The target was the metal binding domain of Ada from Chitinophaga.

Target sequence: MWYHRDLHWLQLGRLIHQEKITLGGNQSLKIYGTLSCYSGKRMKNANRVFFADEAEAIRNGYRPCAHCRRAAYLNWKLIAGSK

Starting antibody Fv (VH and VL, each numbered sequentially): VH: EVQLVESGGGLIQPGGSLRLSCVVSGFTLGTKMWSWIRQAPGKGLEWVSVIFIWGFYYYADSVKGRFTISRDSSQNTLYLQMNSLRAEDTAVYYCARDVFTAEAWGQGTLVTVSS VL: DIQMTQSPSPLSASVGDRVTITCQASQDISSIFNWYQQKPGKAPKLLIHDTNSLFAGVPSRFSGSGSGTDFTFTISSLQPEDIATYYCQQNKKSPITFGGGTKVEIK

Predicted structure:
């Protein structure tokens, strides 16, 4: 997991280019989503984190974004509701 | 195949403004980095600006505060707004996909800043 | 800023010659380094990325080597279509910088 505040723009760009970062997240809300998600666009740098994949995001306690990860969110909501 | 077509160049007086466009086809703008690179007549290449995810951007010091890079995903188009133009901004302006493996370039658009 | 110094400039050679261009960075850039070809009136084309990785469709007569501050670009057997200006580029540190270019001509 990477914190946006610790990454120079060129380092972030390289990690995305190399596919070492594929997802973003909000550390305050514990929500992950795609790098193209409009919710990620509106997020402040201090809240933004990055993940290699969905498994890493889930391991760190992040839930899928209801907008850009709709199907995953609905499945997560169903499982969370049954606990 | 990715294709990039620049437009909006021309002759402008010092202090003027121009907006360059780069229409991208064969690829969605997405999460890739996109660059503007310029080449003064008979000179080498100079990196100008980069845009990537969520409209994050970067500028060479020589253009910072005068140039603004942007994108319109609905038109699959990149822009370079150039304000307060100077004679030293005279160049062919290229758009390119990426900065690490700048693998696709447009053919360029000429900007001439002259009185 | 990291300055990129290319030599020689210009370069004249005969068809079939081995051509070598060097590029020196003012600071250590590891292997984060590319070579571009630009033919007259055309946009640059990527030939080699990450020092020695040939871009898809680039002929095998082109090669690169080096690390740190000293980098070499080689054309093993110069062809008439290789008349161009060659640029090195580092992208390890902002601002991204290019070498001044090496114009290769057939004598």
């Amino acid at each position: 997991m990477w914190y946006h505040r610790d990454l120079h723009w060129l380092q972030l760009g390289r990690l995305i280019h190399q596919e070492k970062i594929t997802l973003g997240g909000n550390q305050s809300l514990k929500i992950y989503g795609t790098l193209s998600c409009y919710s990620g666009k509106r997020m402040k740098n201090a809240n933004r984190v990055f993940f290699a994949d969905e498994a890493e995001a889930i391991r760190n306690g992040y839930r899928p974004c209801a907008h850009c990860r709709r199907a995953a969110y609905l499945n997560w909501k169903l499982i969370a509701g049954s606990k | 195949e990715v294709q990039l077509v620049e437009s909006g160049g021309g002759l402008i007086q010092p202090g003027g403004s121009l907006r360059l466009s780069c229409v991208v086809s064969g690829f969605t703008l997405g999460t890739k980095m996109w660059s503007w690179i310029r080449q003064a007549p008979g000179k080498g290449l100079e990196w100008v600006s980069v845009i990537f995810i969520w409209g994050f951007y970067y500028y060479a010091d020589s253009v910072k505060g005068r140039f603004t890079i942007s994108r319109d995903s609905s038109q699959n188009t990149l822009y370079l707004q150039m304000n307060s133009l100077r004679a030293e901004d005279t160049a062919v302006y290229y758009c390119a996909r990426d900065v690490f493996t700048a693998e696709a370039w447009g053919q360029g658009t000429l900007v001439t800043v002259s009185s | 800023d990291i300055q990129m110094t290319q030599s020689p400039s210009p370069l004249s050679a005969s068809v079939g010659d081995r051509v070598t261009i060097t590029c020196q960075a003012s600071q250590d850039i590891s292997s984060i380094f590319n070579w571009y070809q630009q033919k007259p009136g055309k946009a640059p084309k990527l030939l080699i990325h990450d020092t020695n990785s040939l871009f898809a469709g680039v002929p095998s007569r082109f090669s690169g080597s080096g690390s740190g501050t000293d980098f070499t670009f080689t054309i093993s057997s110069l062809q008439p279509e290789d008349i161009a200006t060659y640029y090195c580029q580092q992208n390890k540190k902002s601002p991204i910088t290019f070498g001044g270019g090496t114009k290769v001509e057939i004598k």

All structures and outcomes described here were computed predictions, and none was measured.

In the first trial, VH W54D, D98G and F100V were combined with VL K92Y, and predicted affinity fell far below that of the starting design. VH W54, in CDR-H2, had lain against target L35, G40, K41, R48 and F50 and hydrogen-bonded to the backbone of L35 and C37. In CDR-H3, VH D98 had hydrogen-bonded to target H17, and VH F100 had covered target L10, G13, R14 and H17. VL K92 had only grazed the target. The variant could not be placed reliably, so its contacts were unknown. Removing so much aromatic surface along with the hydrogen bonds may have left too little to anchor it, but no single replacement could be blamed.

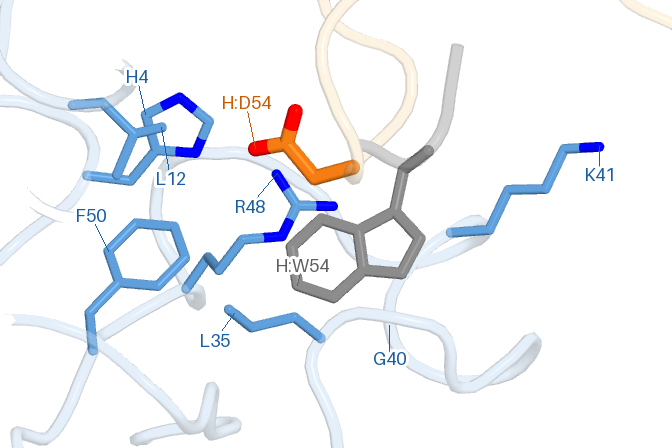
VH W54D, with the variant superposed on the earlier pose near target L35, K41, R48 and F50 (old side chain gray, new side chain orange, target residues blue). Each close-up shows one of several predicted models, with close polar atoms joined by dashes; the description keeps to bonds found in a majority of the models.

Relative to the incumbent, still the starting design, VL N91A was predicted to bind worse. This CDR-L3 asparagine had hydrogen-bonded to target R14 through both its side chain and its backbone. Alanine did neither and only brushed target L10, while VH T101 lost contact with target H17. An amide oxygen is a good acceptor for arginine, and losing the polar attachment to R14 probably accounted for the decline.

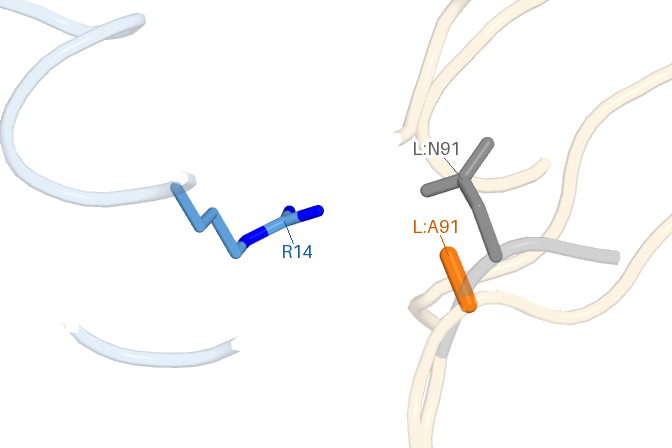
VL N91A beside target R14.

VH I53L was assessed next and was predicted to perform about as well as the incumbent. Leucine at this CDR-H2 position rested on target I16 and L35, just as isoleucine had, and VH T31 gained a contact with target S36. The hydrophobic patch apparently accepted either isomer, and the replacement was not kept.

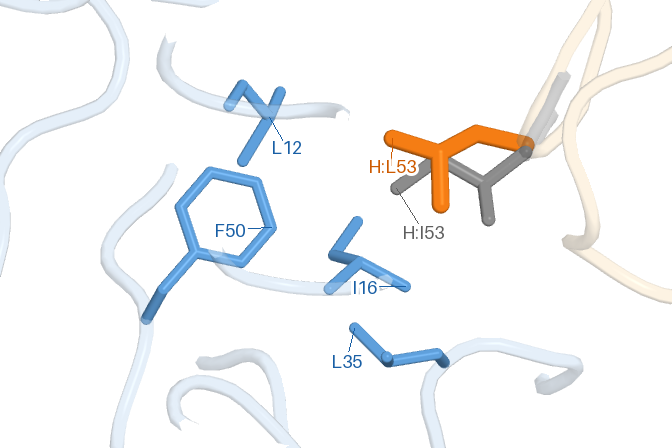
VH I53L with target L12, I16, L35 and F50.

Modelled binding strength for VL N91Y was lower than for the incumbent. Tyrosine lay against target R14 but reproduced none of the asparagine's hydrogen bonds. Elsewhere, VH T101 gained a hydrogen bond to target H17, and VH M33 lost contact with target W9. Aromatic rings often pair well with arginine, but here that seemed a poor exchange for hydrogen bonding.

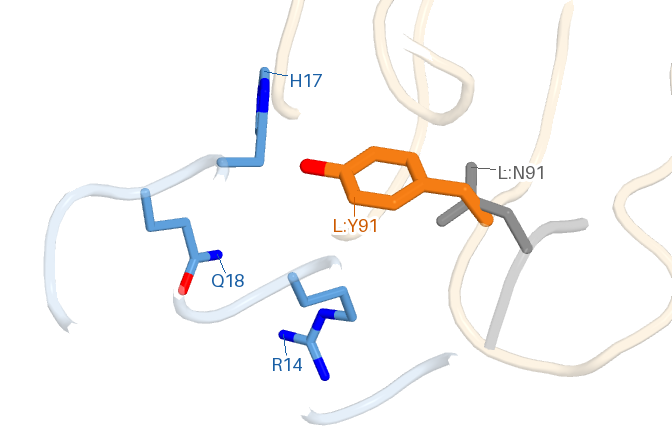
VL N91Y with target R14, H17 and Q18.

The next trial combined VH I53P and T101Y with VL I32Q and K92S, and predicted binding improved. VH P53 touched target L35 and S36, where isoleucine had touched I16 and L35. VH Y101 in CDR-H3 stayed on target H17, VL Q32 in CDR-L1 stayed on target R14, and VL S92 remained as peripheral as the lysine. VH M33 exchanged target W9 for I16 and H17, and VH T31 left target L35. VH W54 reached target H4 but lost its hydrogen bond to the L35 backbone. Proline may have stiffened its loop, tyrosine offered histidine a broader face, and removing lysine reduced the positive charge near R14, although these contributions could not be separated. All four replacements were carried forward in the new incumbent.

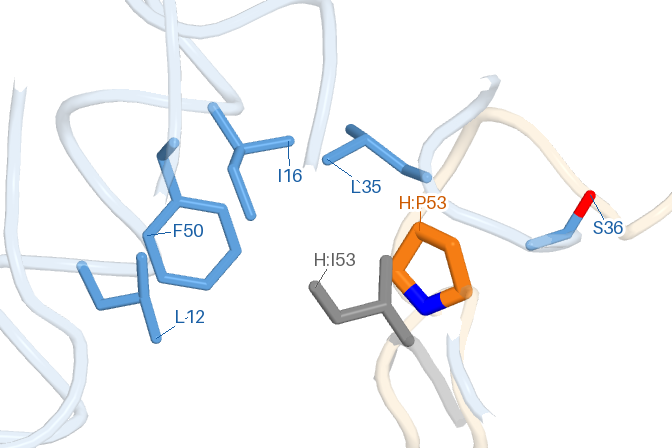
VH I53P with target I16, L35, S36 and F50.

VH D98Y gave a far worse predicted binder. Aspartate had pressed against target H17 and hydrogen-bonded to it, whereas tyrosine made no persistent contact with the target. The side-chain hydrogen bond from VL N91 to target R14 and the contact of VH P53 with target S36 also disappeared, although VL I96 reached target W9. A short carboxylate suits a histidine partner, and the large ring probably could not occupy the same space without disturbing its neighbors.

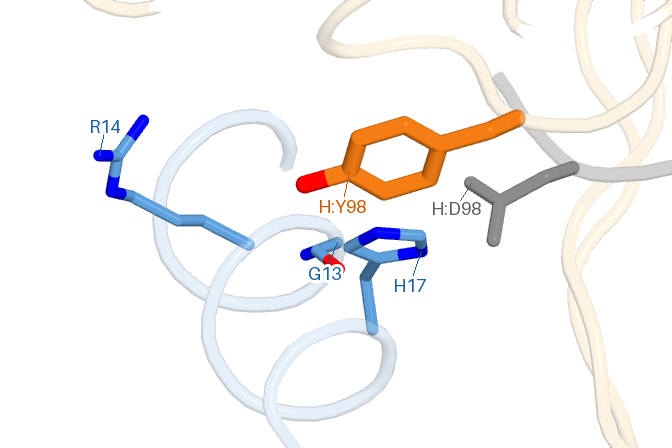
VH D98Y with target G13, R14 and H17.

Predicted affinity dropped sharply with VL S94I. In the incumbent, this CDR-L3 serine sat against target W9 and hydrogen-bonded to it. Isoleucine spread across target H8, W9 and L10 but had no hydroxyl to offer. The site may have required a small polar residue, although the contacts alone did not explain so large a loss.

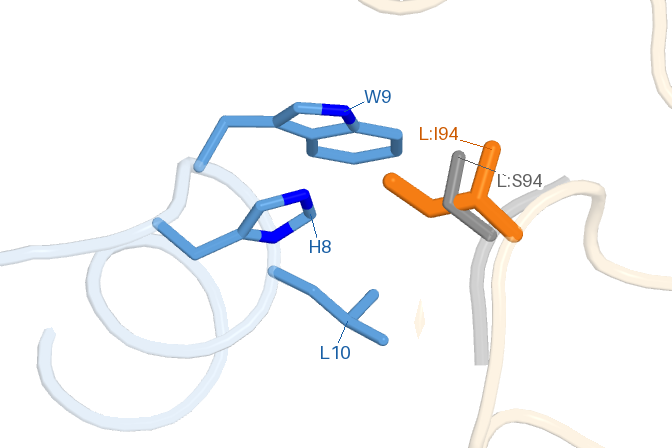
VL S94I with target H8, W9 and L10.

Relative to the incumbent, VL N91R was expected to bind worse. Arginine only skimmed target L10 and R14, and the hydrogen bonds to R14 were lost. CDR-H2 contacts also shifted, with VH P53 trading target S36 for I16 and VH W54 trading target H4 and L12 for G24 and the T34 backbone. Like charges may have contributed, but the feature shared with the alanine and tyrosine variants was the missing hydrogen bonding to R14.

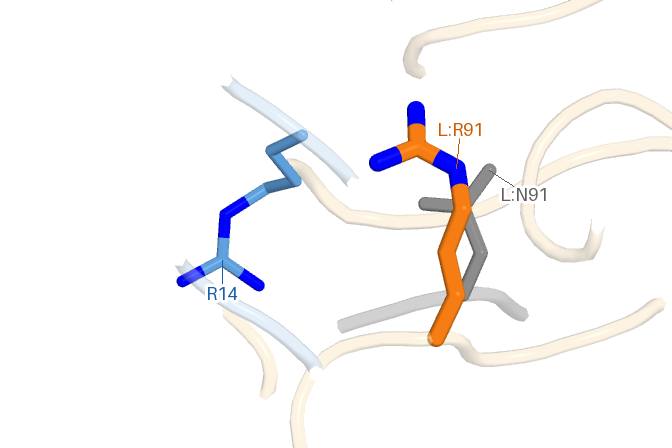
VL N91R beside target R14.

When VH V50A was assessed, it underperformed the incumbent in the prediction. Valine, at the start of CDR-H2, had supported target W9, and alanine no longer contacted the target consistently. VH F52 also lost target L12 and I16, and VH P53 lost target S36. Shortening the side chain probably left a gap beside the tryptophan and loosened the adjacent hydrophobic packing.

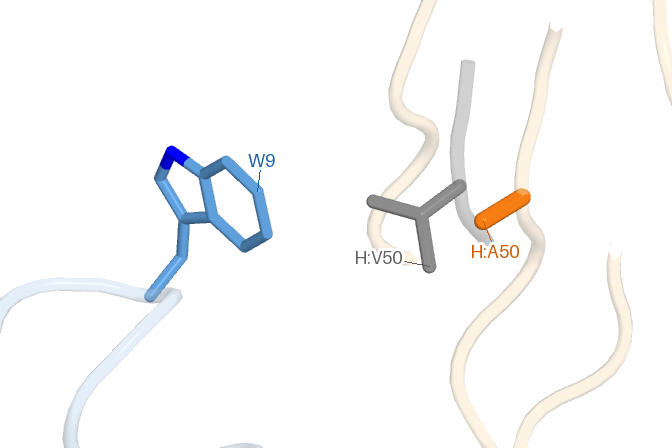
VH V50A beside target W9.

With VH F56Y, Y58F, F100R and Y101D together, computed binding strength was lower than for the incumbent. In CDR-H2, VH Y56 kept target H4 and added a hydrogen bond to N45, while VH F58 kept target W9. VH R100 retained target L10 and R14 but lost G13 and H17, and placed its positive charge close to that of R14. VH D101 and E103 hydrogen-bonded to target H17, and VL D50 formed a salt bridge with target R14. However, VL N91 lost its hydrogen bonds to R14, and VH M33 left H17. Repulsion and the disruption around R14 plausibly outweighed the new polar contacts, though no replacement was isolated.

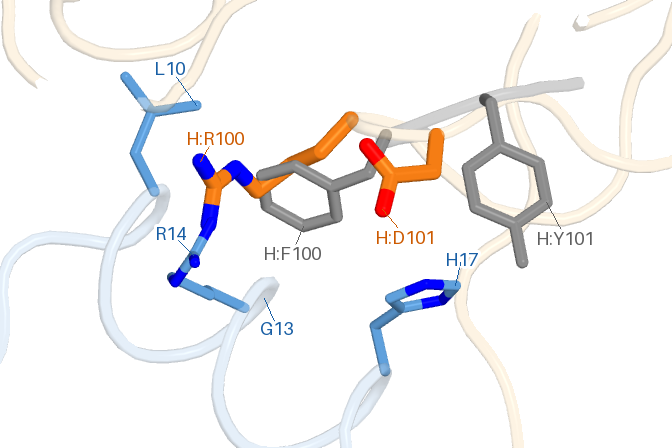
VH F100R and Y101D with target L10, G13, R14 and H17.

In the trial of VH P53R, predicted binding deteriorated severely. Proline had fitted against target L35 and S36, but arginine found no stable partner. VH M33 lost target G13 and I16, VH W54 lost target H4, and VH F56 gained target S39, R48 and F50, suggesting a shifted pose. A long, charged side chain appeared unsuited to a largely hydrophobic site that had accommodated isoleucine, leucine and proline.

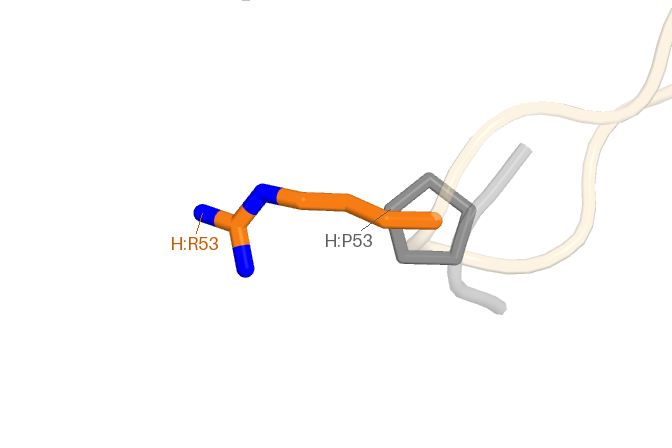
VH P53R, with the earlier binder superposed on the new pose and no target residue near enough to be drawn.

VH F100V on its own gave a better predicted binder. Valine kept target R14 and H17 while giving up the phenylalanine's contacts with L10 and G13. The neighboring VH Y101 gained a hydrogen bond to target H17, and framework residue VH W47 lost target W9. The smaller, uncharged side chain may have let CDR-H3 settle more comfortably against the target helix. This variant became the incumbent, and its gain suggested that the other replacements lay behind the loss in the first trial.

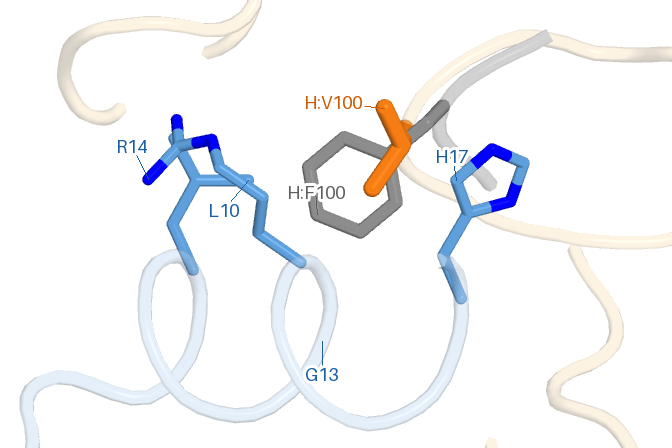
VH F100V with target L10, G13, R14 and H17.

Predicted affinity rose with VH T31D. In the incumbent, this CDR-H1 threonine had made no lasting target contact. Aspartate lay against target L35 and hydrogen-bonded to both the backbone and the side chain of S36. VH W54 also gained a hydrogen bond to target H4, VH F56 reached target L12, and VH V99 reached target G13. VL N91 lost its side-chain hydrogen bond to target R14 but kept the backbone one. A carboxylate can accept hydrogen bonds from both an amide and a hydroxyl, which probably secured this target loop. The replacement was carried forward.

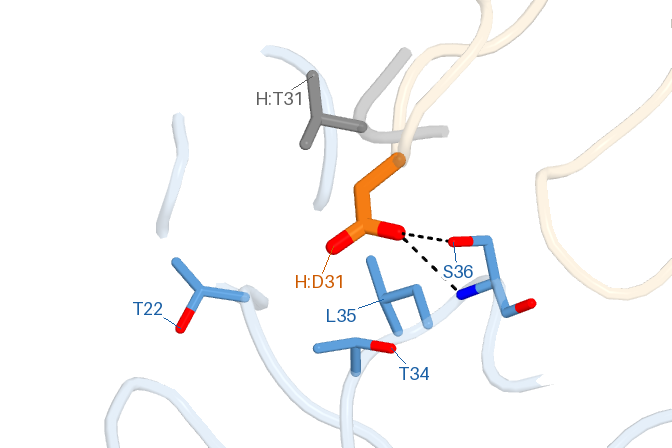
VH T31D with target T22, T34, L35 and S36.

Relative to the incumbent, VH F56S was predicted to bind about equally well. Phenylalanine had contacted target H4, W9 and L12, whereas serine only grazed H4 and N45. The hydrogen bonds from VH W54 to target H4 and from VL S94 to target W9 were lost, as was the contact of VH V99 with target G13, while VH W47 returned to W9. The contacts did not explain why these losses cost so little. The incumbent was retained.

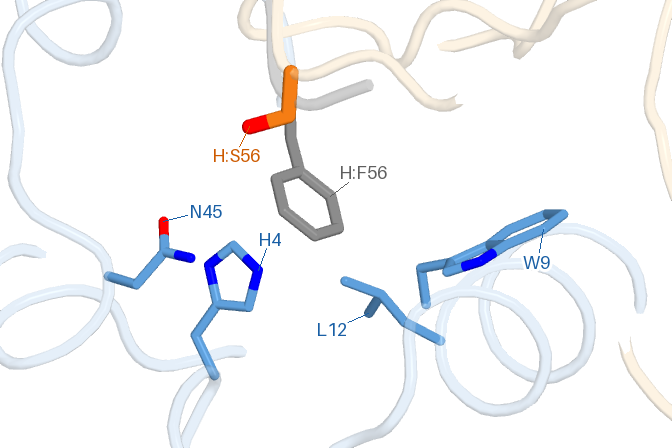
VH F56S with target H4, W9, L12 and N45.

VH P53E, Y58T, D98W and V99I were assessed together, and the variant was predicted to fall far short of the incumbent. VH E53 still touched target L35 and S36, and VH T58 still touched target W9. In CDR-H3, however, neither VH W98 nor VH I99 held a contact, where aspartate had engaged target H17 and valine had engaged W9 and G13. VH D31 lost target L35 and the S36 backbone, and VH M33 lost H17. The result resembled that of VH D98Y and was consistent with intolerance of bulk there, but the other replacements could also have contributed.

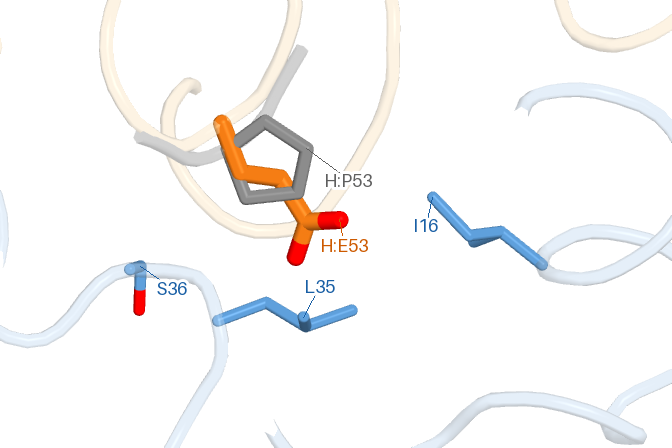
VH P53E with target I16, L35 and S36.

The best design overall carried VH T31D, I53P, F100V and T101Y with VL I32Q and K92S. It had a confidently modelled interface and was predicted to bind far better than the starting design.

Final sequence: VH: EVQLVESGGGLIQPGGSLRLSCVVSGFTLGDKMWSWIRQAPGKGLEWVSVIFPWGFYYYADSVKGRFTISRDSSQNTLYLQMNSLRAEDTAVYYCARDVVYAEAWGQGTLVTVSS VL: DIQMTQSPSPLSASVGDRVTITCQASQDISSQFNWYQQKPGKAPKLLIHDTNSLFAGVPSRFSGSGSGTDFTFTISSLQPEDIATYYCQQNSKSPITFGGGTKVEIK

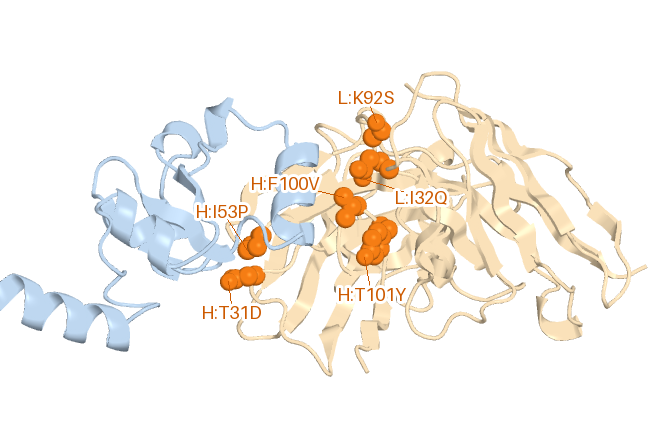
The final complex, with the target pale blue, the binder pale orange and the side chains that differ from the starting design as orange spheres.

Taken together, the predictions favored a binder that covered the hydrophobic face of the target helix from W9 to H17 and supplied short polar partners around it. Target W9 was served by valine at VH 50 and a small serine at VL 94. VH M33, F52 and W54 between them covered target L12, G13 and I16, with the tryptophan extending to H4, L35, R48 and F50, although none of these binder residues was replaced alone. Target H17 was best met by aspartate at VH 98, with tyrosine alongside at VH 101. Target R14 favored asparagine at VL 91, whose backbone hydrogen bond persisted in the best design, and valine was preferred to phenylalanine at the nearby VH 100. The target loop at L35 and S36 favored aspartate at VH 31 and a compact nonpolar residue at VH 53, while the ring at VH 56 appeared dispensable. The models argued against large aromatics at VH 98, isoleucine at VL 94, alanine at VH 50, arginine at VH 53 or beside target R14, and each tested substitute for VL N91. More extensive contact did not by itself improve predicted binding.